A proline at the start of a helix, flanked by a threonine and an aspartate, marks one end of the binding site on the target, a bacterial DUF433 domain-containing protein. The binder is a 74-residue miniprotein with three helices. Every structure and outcome here is a prediction model's reading of the interface, and none comes from an experiment.

Target sequence: MYITDYITIDPNICHGKPCFKGTRIMVYLVLEMLAAGETPDDVIAAYPDLTKDAIAAALLFAAKTTAVSEREVPFAQPLHASVSR

Starting binder: PSDEEFKEAFKAFLKLGKNIIENGLENSPEAMKELREAFKNVMKALTGKDPEELEIEYISDEELKELIKILLKQ

Backbone model:
Amino acid sequence: MYITDYITIDPNICHGKPCFKGTRIMVYLVLEMLAAGETPDDVIAAYPDLTKDAIAAALLFAAKTTAVSEREVPFAQPLHASVSR
Amino acid sequence: PSDEEFKEAFKAFLKLGKNIIENGLENSPEAMKELREAFKNVMKALTGKDPEELEIEYISDEELKELIKILLKQ
């Protein structure tokens, strides 16, 4: 399973927040639903474009990024998109 | 796997992670091994696949700790 198969960060989608590929559904939203006690079927009922594998990728993504928690924009930095000079 | 299986696995994962953080067990190899197994159970309950079948990249103790912190902040 590759996180990049399910999750993208694009400045033009969700204002650069991590979203499920091919959708405008924020990864953070799914993490909140799970933490609140909702099940994978509850998530998919609310967002039918998602799969259980996508939800699994969201958990892996959260583990791999230290900046997702309080700032919500771990990849929004334009390090490689805006090289001055 | 069923939603009930996921609920039990996820609850166990969060409870263990909370205990580790509250008791300062982040540097205990035994505690972190248990947390890693609990995470594998969550992933199996969610996908129906063993983590090896998913080809999941290795998840460090630090990464597991960060995941717990993110989920507990919700």
């Amino acid at each position: 399973m590759y996180i990049t198969d399910y999750i993208t960060i694009d400045p033009n989608i969700c204002h650069g927040k991590p979203c499920f590929k091919g959708t405008r559904i924020m990864v953070y939203l799914v993490l909140e639903m799970l933490a609140a006690g909702e099940t994978p079927d509850d998530v998919i009922a609310a967002y039918p474009d998602l799969t259980k594998d996508a939800i699994a990728a969201a958990l892996l993504f959260a583990a791999k990024t230290t900046a997702v928690s309080e700032r919500e924009v771990p990849f929004a930095q334009p390090l490689h998109a805006s090289v001055s000079r | 796997p069923s939603d009930e299986e996921f609920k039990e696995a996820f609850k166990a994962f969060l409870k263990l992670g909370k205990n580790i953080i509250e008791n300062g067990l982040e540097n205990s190899p035994e505690a972190m091994k248990e947390l890693r197994e609990a995470f594998k159970n969550v992933m199996k309950a969610l996908t129906g696949k063993d983590p090896e079948e998913l080809e999941i990249e290795y998840i460090s103790d630090e990464e597991l700790k960060e995941l717990i912190k993110i989920l507990l902040k919700q």

All substitutions are in the binder. Each mutant is made from the running best, initially the starting binder, and compared with it.

What do F39T, L46V and I70L do, given that the binder's F39 rests on the target's L60, L46 nestles among its P40, K52, I55 and A56, and I70 meets its A62? The mutant is predicted to bind more weakly. Valine keeps the leucine's partners, but threonine reaches nothing steadily and the new L70 only grazes the target. Reduced hydrophobic cover is a plausible cause.

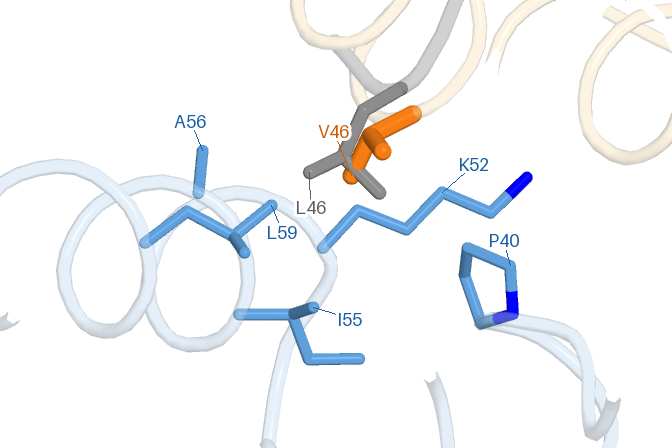
L46V beside P40, K52, I55 and A56, with the old side chain gray, the new one orange and target residues blue. Here and below, any dashes link polar atoms that lie close in one sampled model; the text follows the consensus of the predictions, so the two can differ.

How do F39W, V42P and E63D fare, where F39 covers the target's L60, V42 brushes its L59 and E63 forms a salt bridge with its K64? The modelled interaction gets much weaker. Tryptophan lies against the target's L59 and A63 instead, and the shorter aspartate loses the bridge. Proline, lacking a backbone amide hydrogen, probably also disrupts helix 2.

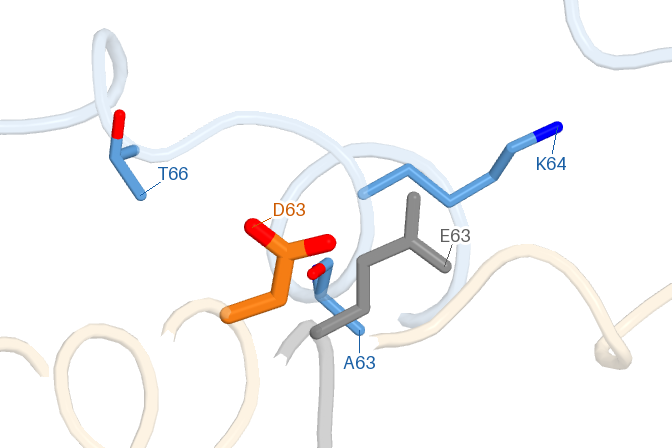
E63D with the target's A63, K64 and T66.

What about D3M, E55D and I56T? The binder's D3 hydrogen-bonds to the target's T39, E55 skims its M1 and Y2, and I56 touches its L60. The set is predicted to be harmful. Methionine stays near T39 without the hydrogen bond, and the new loop residues lose contact, as does neighboring L54. These losses may outweigh any relief from removing a negative charge beside the target's D41.

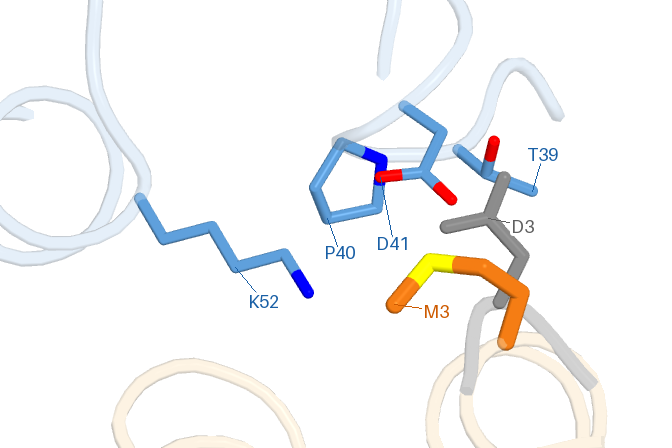
D3M near the target's T39, P40 and D41.

What follows from L54K, E57M and L71Q, when L54 holds the target's M1 by packing and a backbone hydrogen bond, E57 grazes its K64, and L71 grazes its L31 and A35? By the model, this mutant is far less likely to bind. Glutamine hydrogen-bonds to the backbone of A35, but the lysine and methionine find no stable partner. Trading leucines for polar residues likely costs more than the new hydrogen bonds repay.

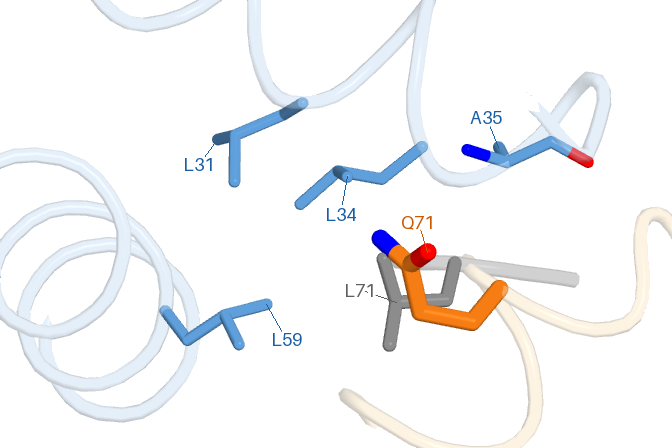
L71Q among the target's L31, L34, A35 and L59.

How does the binder respond to L54F, E66N and I70T, with L54 against the target's M1, E66 just reaching its T66 and I70 on its A62? It is predicted to bind more tightly, and this mutant becomes the running best. Phenylalanine spans the target's M1 and L60, while the asparagine and threonine make only light contact. The binder's E53 takes over the backbone bond to M1. The ring's wider hydrophobic reach may explain the gain, though it is not tested alone.

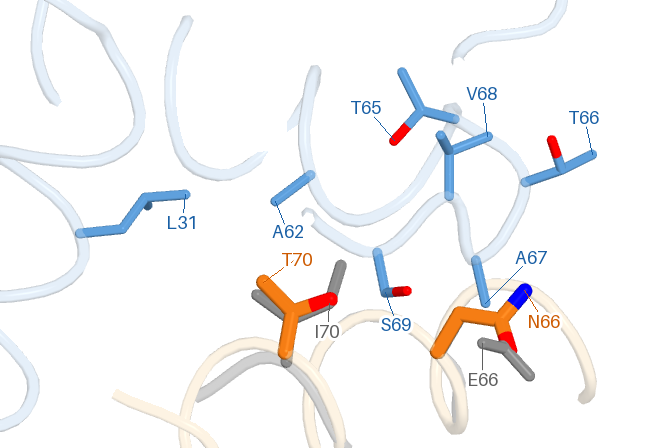
I70T and E66N near the target's L31, A62, T65 and T66.

What happens with D3E, L46R and E63M, which replace the binder's partners for the target's T39, the pocket beside its P40, and its K64? The combination is predicted to be severely damaging. The model cannot place the binder with confidence, so new contacts are unknown. Arginine would bring a charge into a largely nonpolar pocket next to the target's K52, and methionine cannot form a salt bridge.

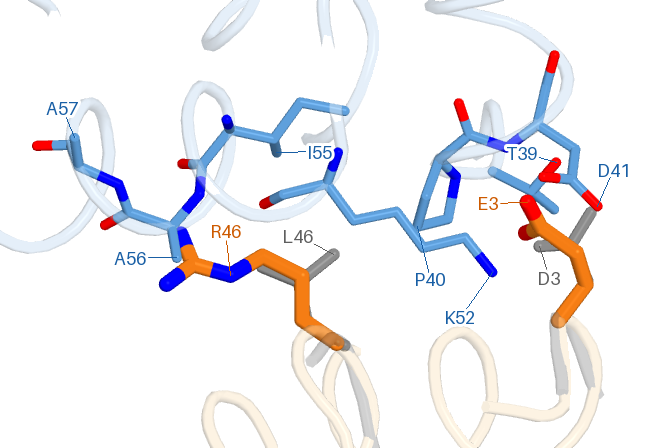
L46R and D3E, laid onto the earlier design's pose, near the target's T39, P40, K52 and I55.

Where do F6L, K7M and E53Q lead, given F6 on the target's L34 and P40, K7 on its T39, and E53 bonded to its M1 backbone? The modelled interaction weakens. Leucine contacts P40 and K52 but leaves L34, and the other substitutions keep only glancing contact. The binder's D3 swaps the target's T39 for K52, suggesting that helix 1 sits differently without the ring.

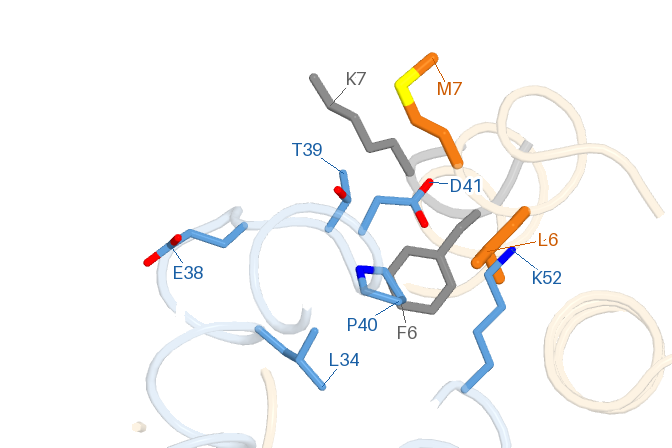
F6L and K7M beside the target's L34, T39, P40 and K52.

What is the effect of L46W, K49Y and Q74N, when L46 occupies the pocket, K49 pairs with the target's D53 and Q74 lies against its E32 and A35? Binding becomes much less likely, by the model, and no reliable placement emerges. Tryptophan may be too bulky for the pocket, and tyrosine has no positive charge to offer D53.

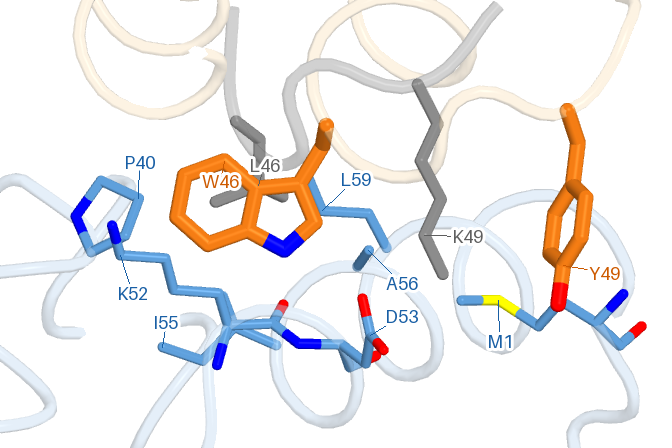
L46W and K49Y with the target's P40, K52, D53, I55 and A56.

And F6D, L46A and E63I, which alter both binder residues that flank the target's P40, along with the partner of its K64? This mutant is predicted to bind far more weakly, and its position on the target is uncertain. A carboxylate suits the nonpolar L34 and P40 poorly, alanine probably leaves a gap, and isoleucine cannot pair with a lysine.

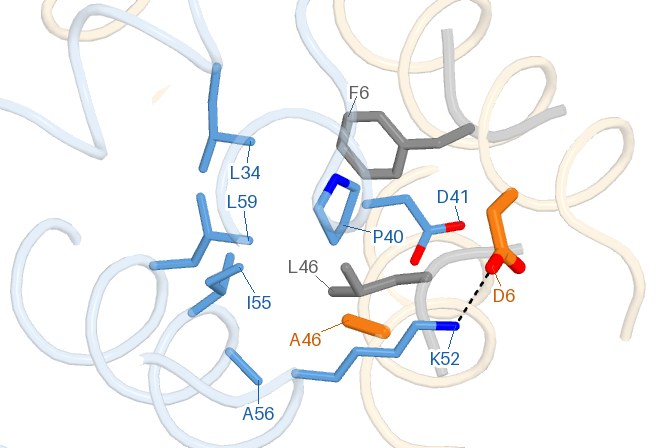
L46A and F6D near the target's L34, P40, I55 and A56.

What comes of L46F, K49R and F54M, with L46 in the pocket, K49 bridging to the target's D53 and F54 across its M1 and L60? The set is predicted to be very harmful. Arginine preserves the bridge, but the new F46 trades the target's K52 for L59, and methionine keeps only M1. A crowded pocket and less cover on L60 could both contribute.

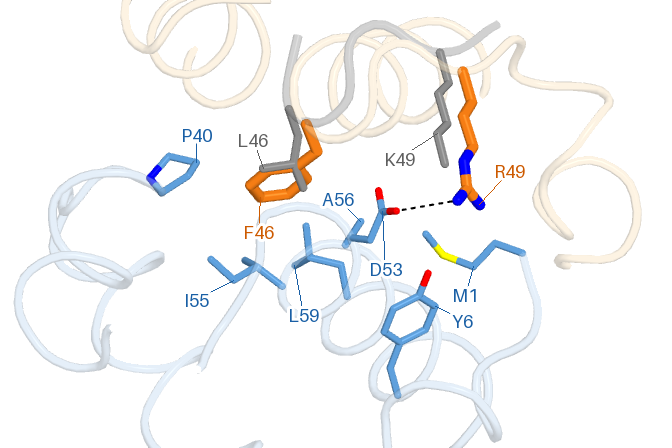
L46F and K49R with the target's P40, D53, I55 and L59.

How do F10M, D50P and E55G compare, where F10 starts out against the target's L34 and the two loop residues have no lasting contact? They are predicted to be advantageous, and the running best now includes them. Methionine reaches the target's L59, while the binder's L71 gains A35 and L59. A flexible side chain may let this hydrophobic cluster settle, although proline and glycine could help by reshaping the loop.

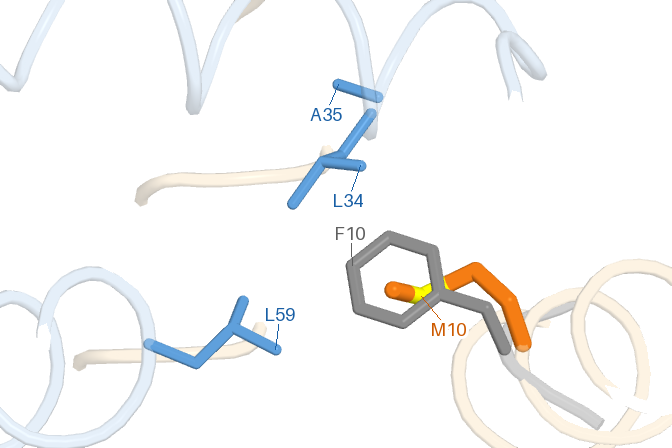
F10M near the target's L34, A35 and L59.

What do E5A, A12S and K69R change, when none of the original residues holds onto the target? They are predicted to be harmless but no real help, so the running best stays. The replacements also make no lasting contact, which probably explains the tolerance.

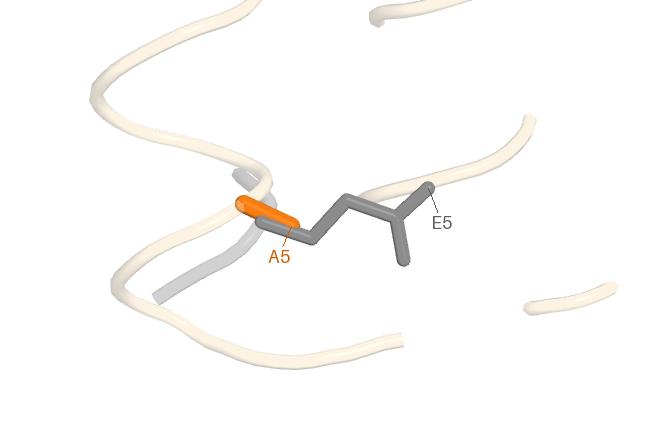
E5A, with no target residue close enough to be drawn.

What results from T47I, E53G and E63G, given that T47 skims the target's K52, D53 and A56, E53 bonds to its M1 backbone and E63 pairs with its K64? The modelled interaction gets weaker. Isoleucine sits more firmly on K52 and A56, but the M1 bond and the salt bridges to K64 and D53 disappear. Glycine may also loosen both the loop and helix 3.

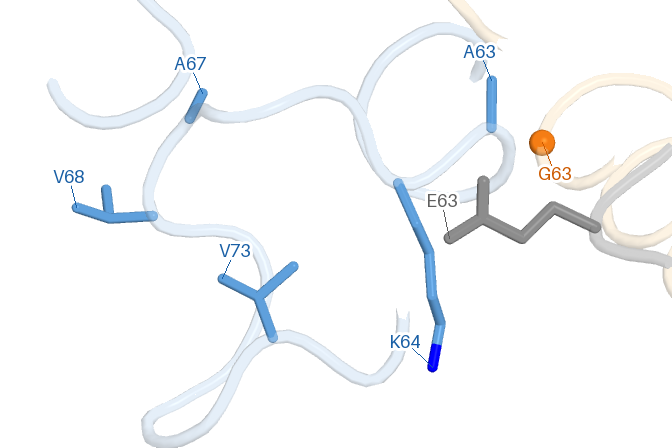
E63G beside the target's A63 and K64.

How do L25K, I59L and D61Y play out, when only I59 reaches the target, lightly touching its L60, A63 and K64? By the model, the mutant is more likely to bind, and it takes over as the running best. The substituted positions gain no contacts, so they do not explain the result directly. Elsewhere, the binder's D3 and N66 gain hydrogen bonds to the backbone of the target's D41 and A63, perhaps through a small adjustment in fit.

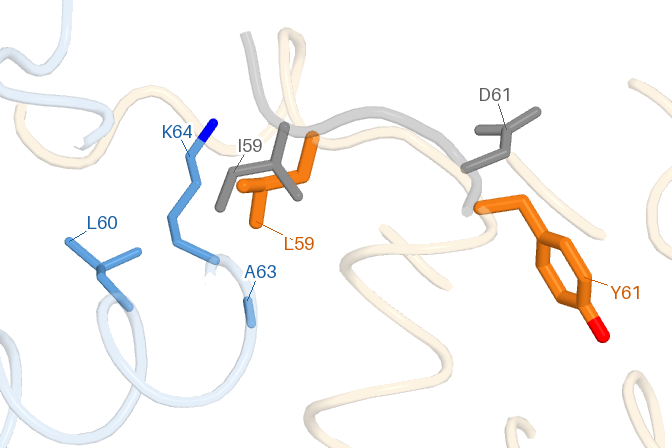
I59L and D61Y near the target's L60, A63 and K64, with the old binder laid onto the new pose.

What about S28D, F54M and G55E, of which only the F54 position engages the target, at its M1 and L60? The mutant is predicted to bind more weakly. Methionine again keeps M1 and loses L60, and the acidic residues find no partner. This supports a ring at position 54, although giving up the loop glycine might matter too.

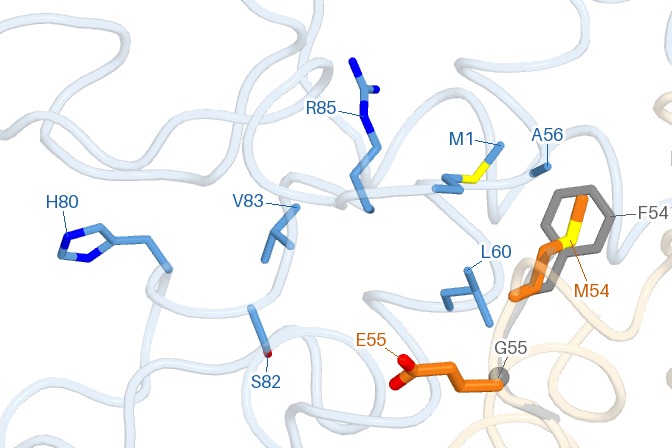
F54M and G55E with the target's M1, A56 and L60.

What happens under F6N, L71I and Q74V, with F6 on the target's L34 and P40, L71 on its L34, A35 and L59, and Q74 on its A35? The predicted damage is large. The binder shifts, asparagine makes only faint contact, isoleucine misses L34 and valine loses touch. As with F6L, the binder's D3 leaves the target's T39 for K52, hinting that the ring holds helix 1 in place.

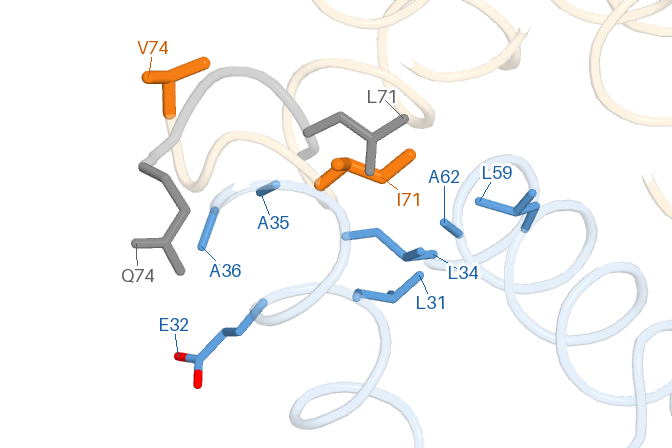
L71I and Q74V near the target's L34, A35 and L59.

How do L46A, F54M and Q74N fare, replacing the pocket leucine, the ring over the target's M1 and L60, and the glutamine on its A35? This mutant is less likely to bind, by the model. Alanine merely brushes P40 and K52, methionine misses L60, and asparagine makes no stable contact. Thinner packing is the likely reason.

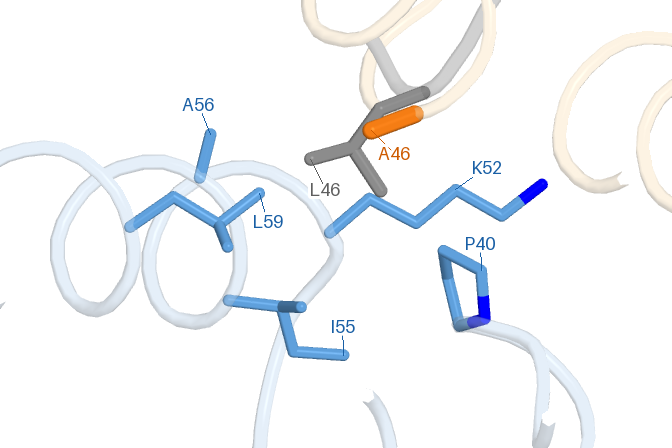
L46A with the target's P40, K52, I55 and A56.

The overall best carries F10M, L25K, D50P, L54F, E55G, I59L, D61Y, E66N and I70T. It is predicted to bind much more tightly than the starting binder, with a confidently modelled interface.

Final binder: PSDEEFKEAMKAFLKLGKNIIENGKENSPEAMKELREAFKNVMKALTGKPPEEFGIEYLSYEELKNLIKTLLKQ

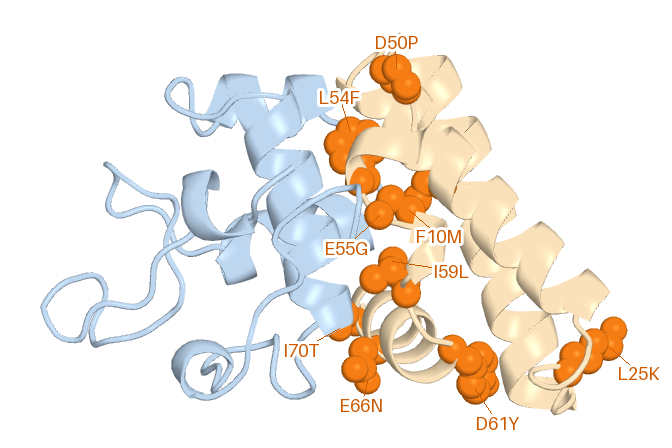
The whole final complex, with the target pale blue, the binder pale orange and side chains that differ from the start as orange spheres.

For this target, the predictions favor well-fitted hydrophobic side chains bordered by polar contacts, though grouped substitutions leave each position's share uncertain. The target's P40 is best served by the binder's F6, which also covers L34, and by L46, which reaches K52, I55 and A56. Every mutant with a smaller, larger or charged residue at 46 is predicted to bind more weakly. The target's L59 and L60 favor nonpolar cover from the binder's M10, F39, M43, F54 and L67, with L71 extending it to L34 and A35.

Around the edge, the predictions favor aspartate at binder position 3 for the target's T39, a positive charge at 49 for its D53, glutamate at 63 for its K64, and a loop whose backbone can bond to its M1. They disfavor losing the rings at 6 and 54, putting polar residues at 39 or 71, and placing proline within helix 2. Positions away from the target, such as 5, 12 and 69, appear to leave more freedom.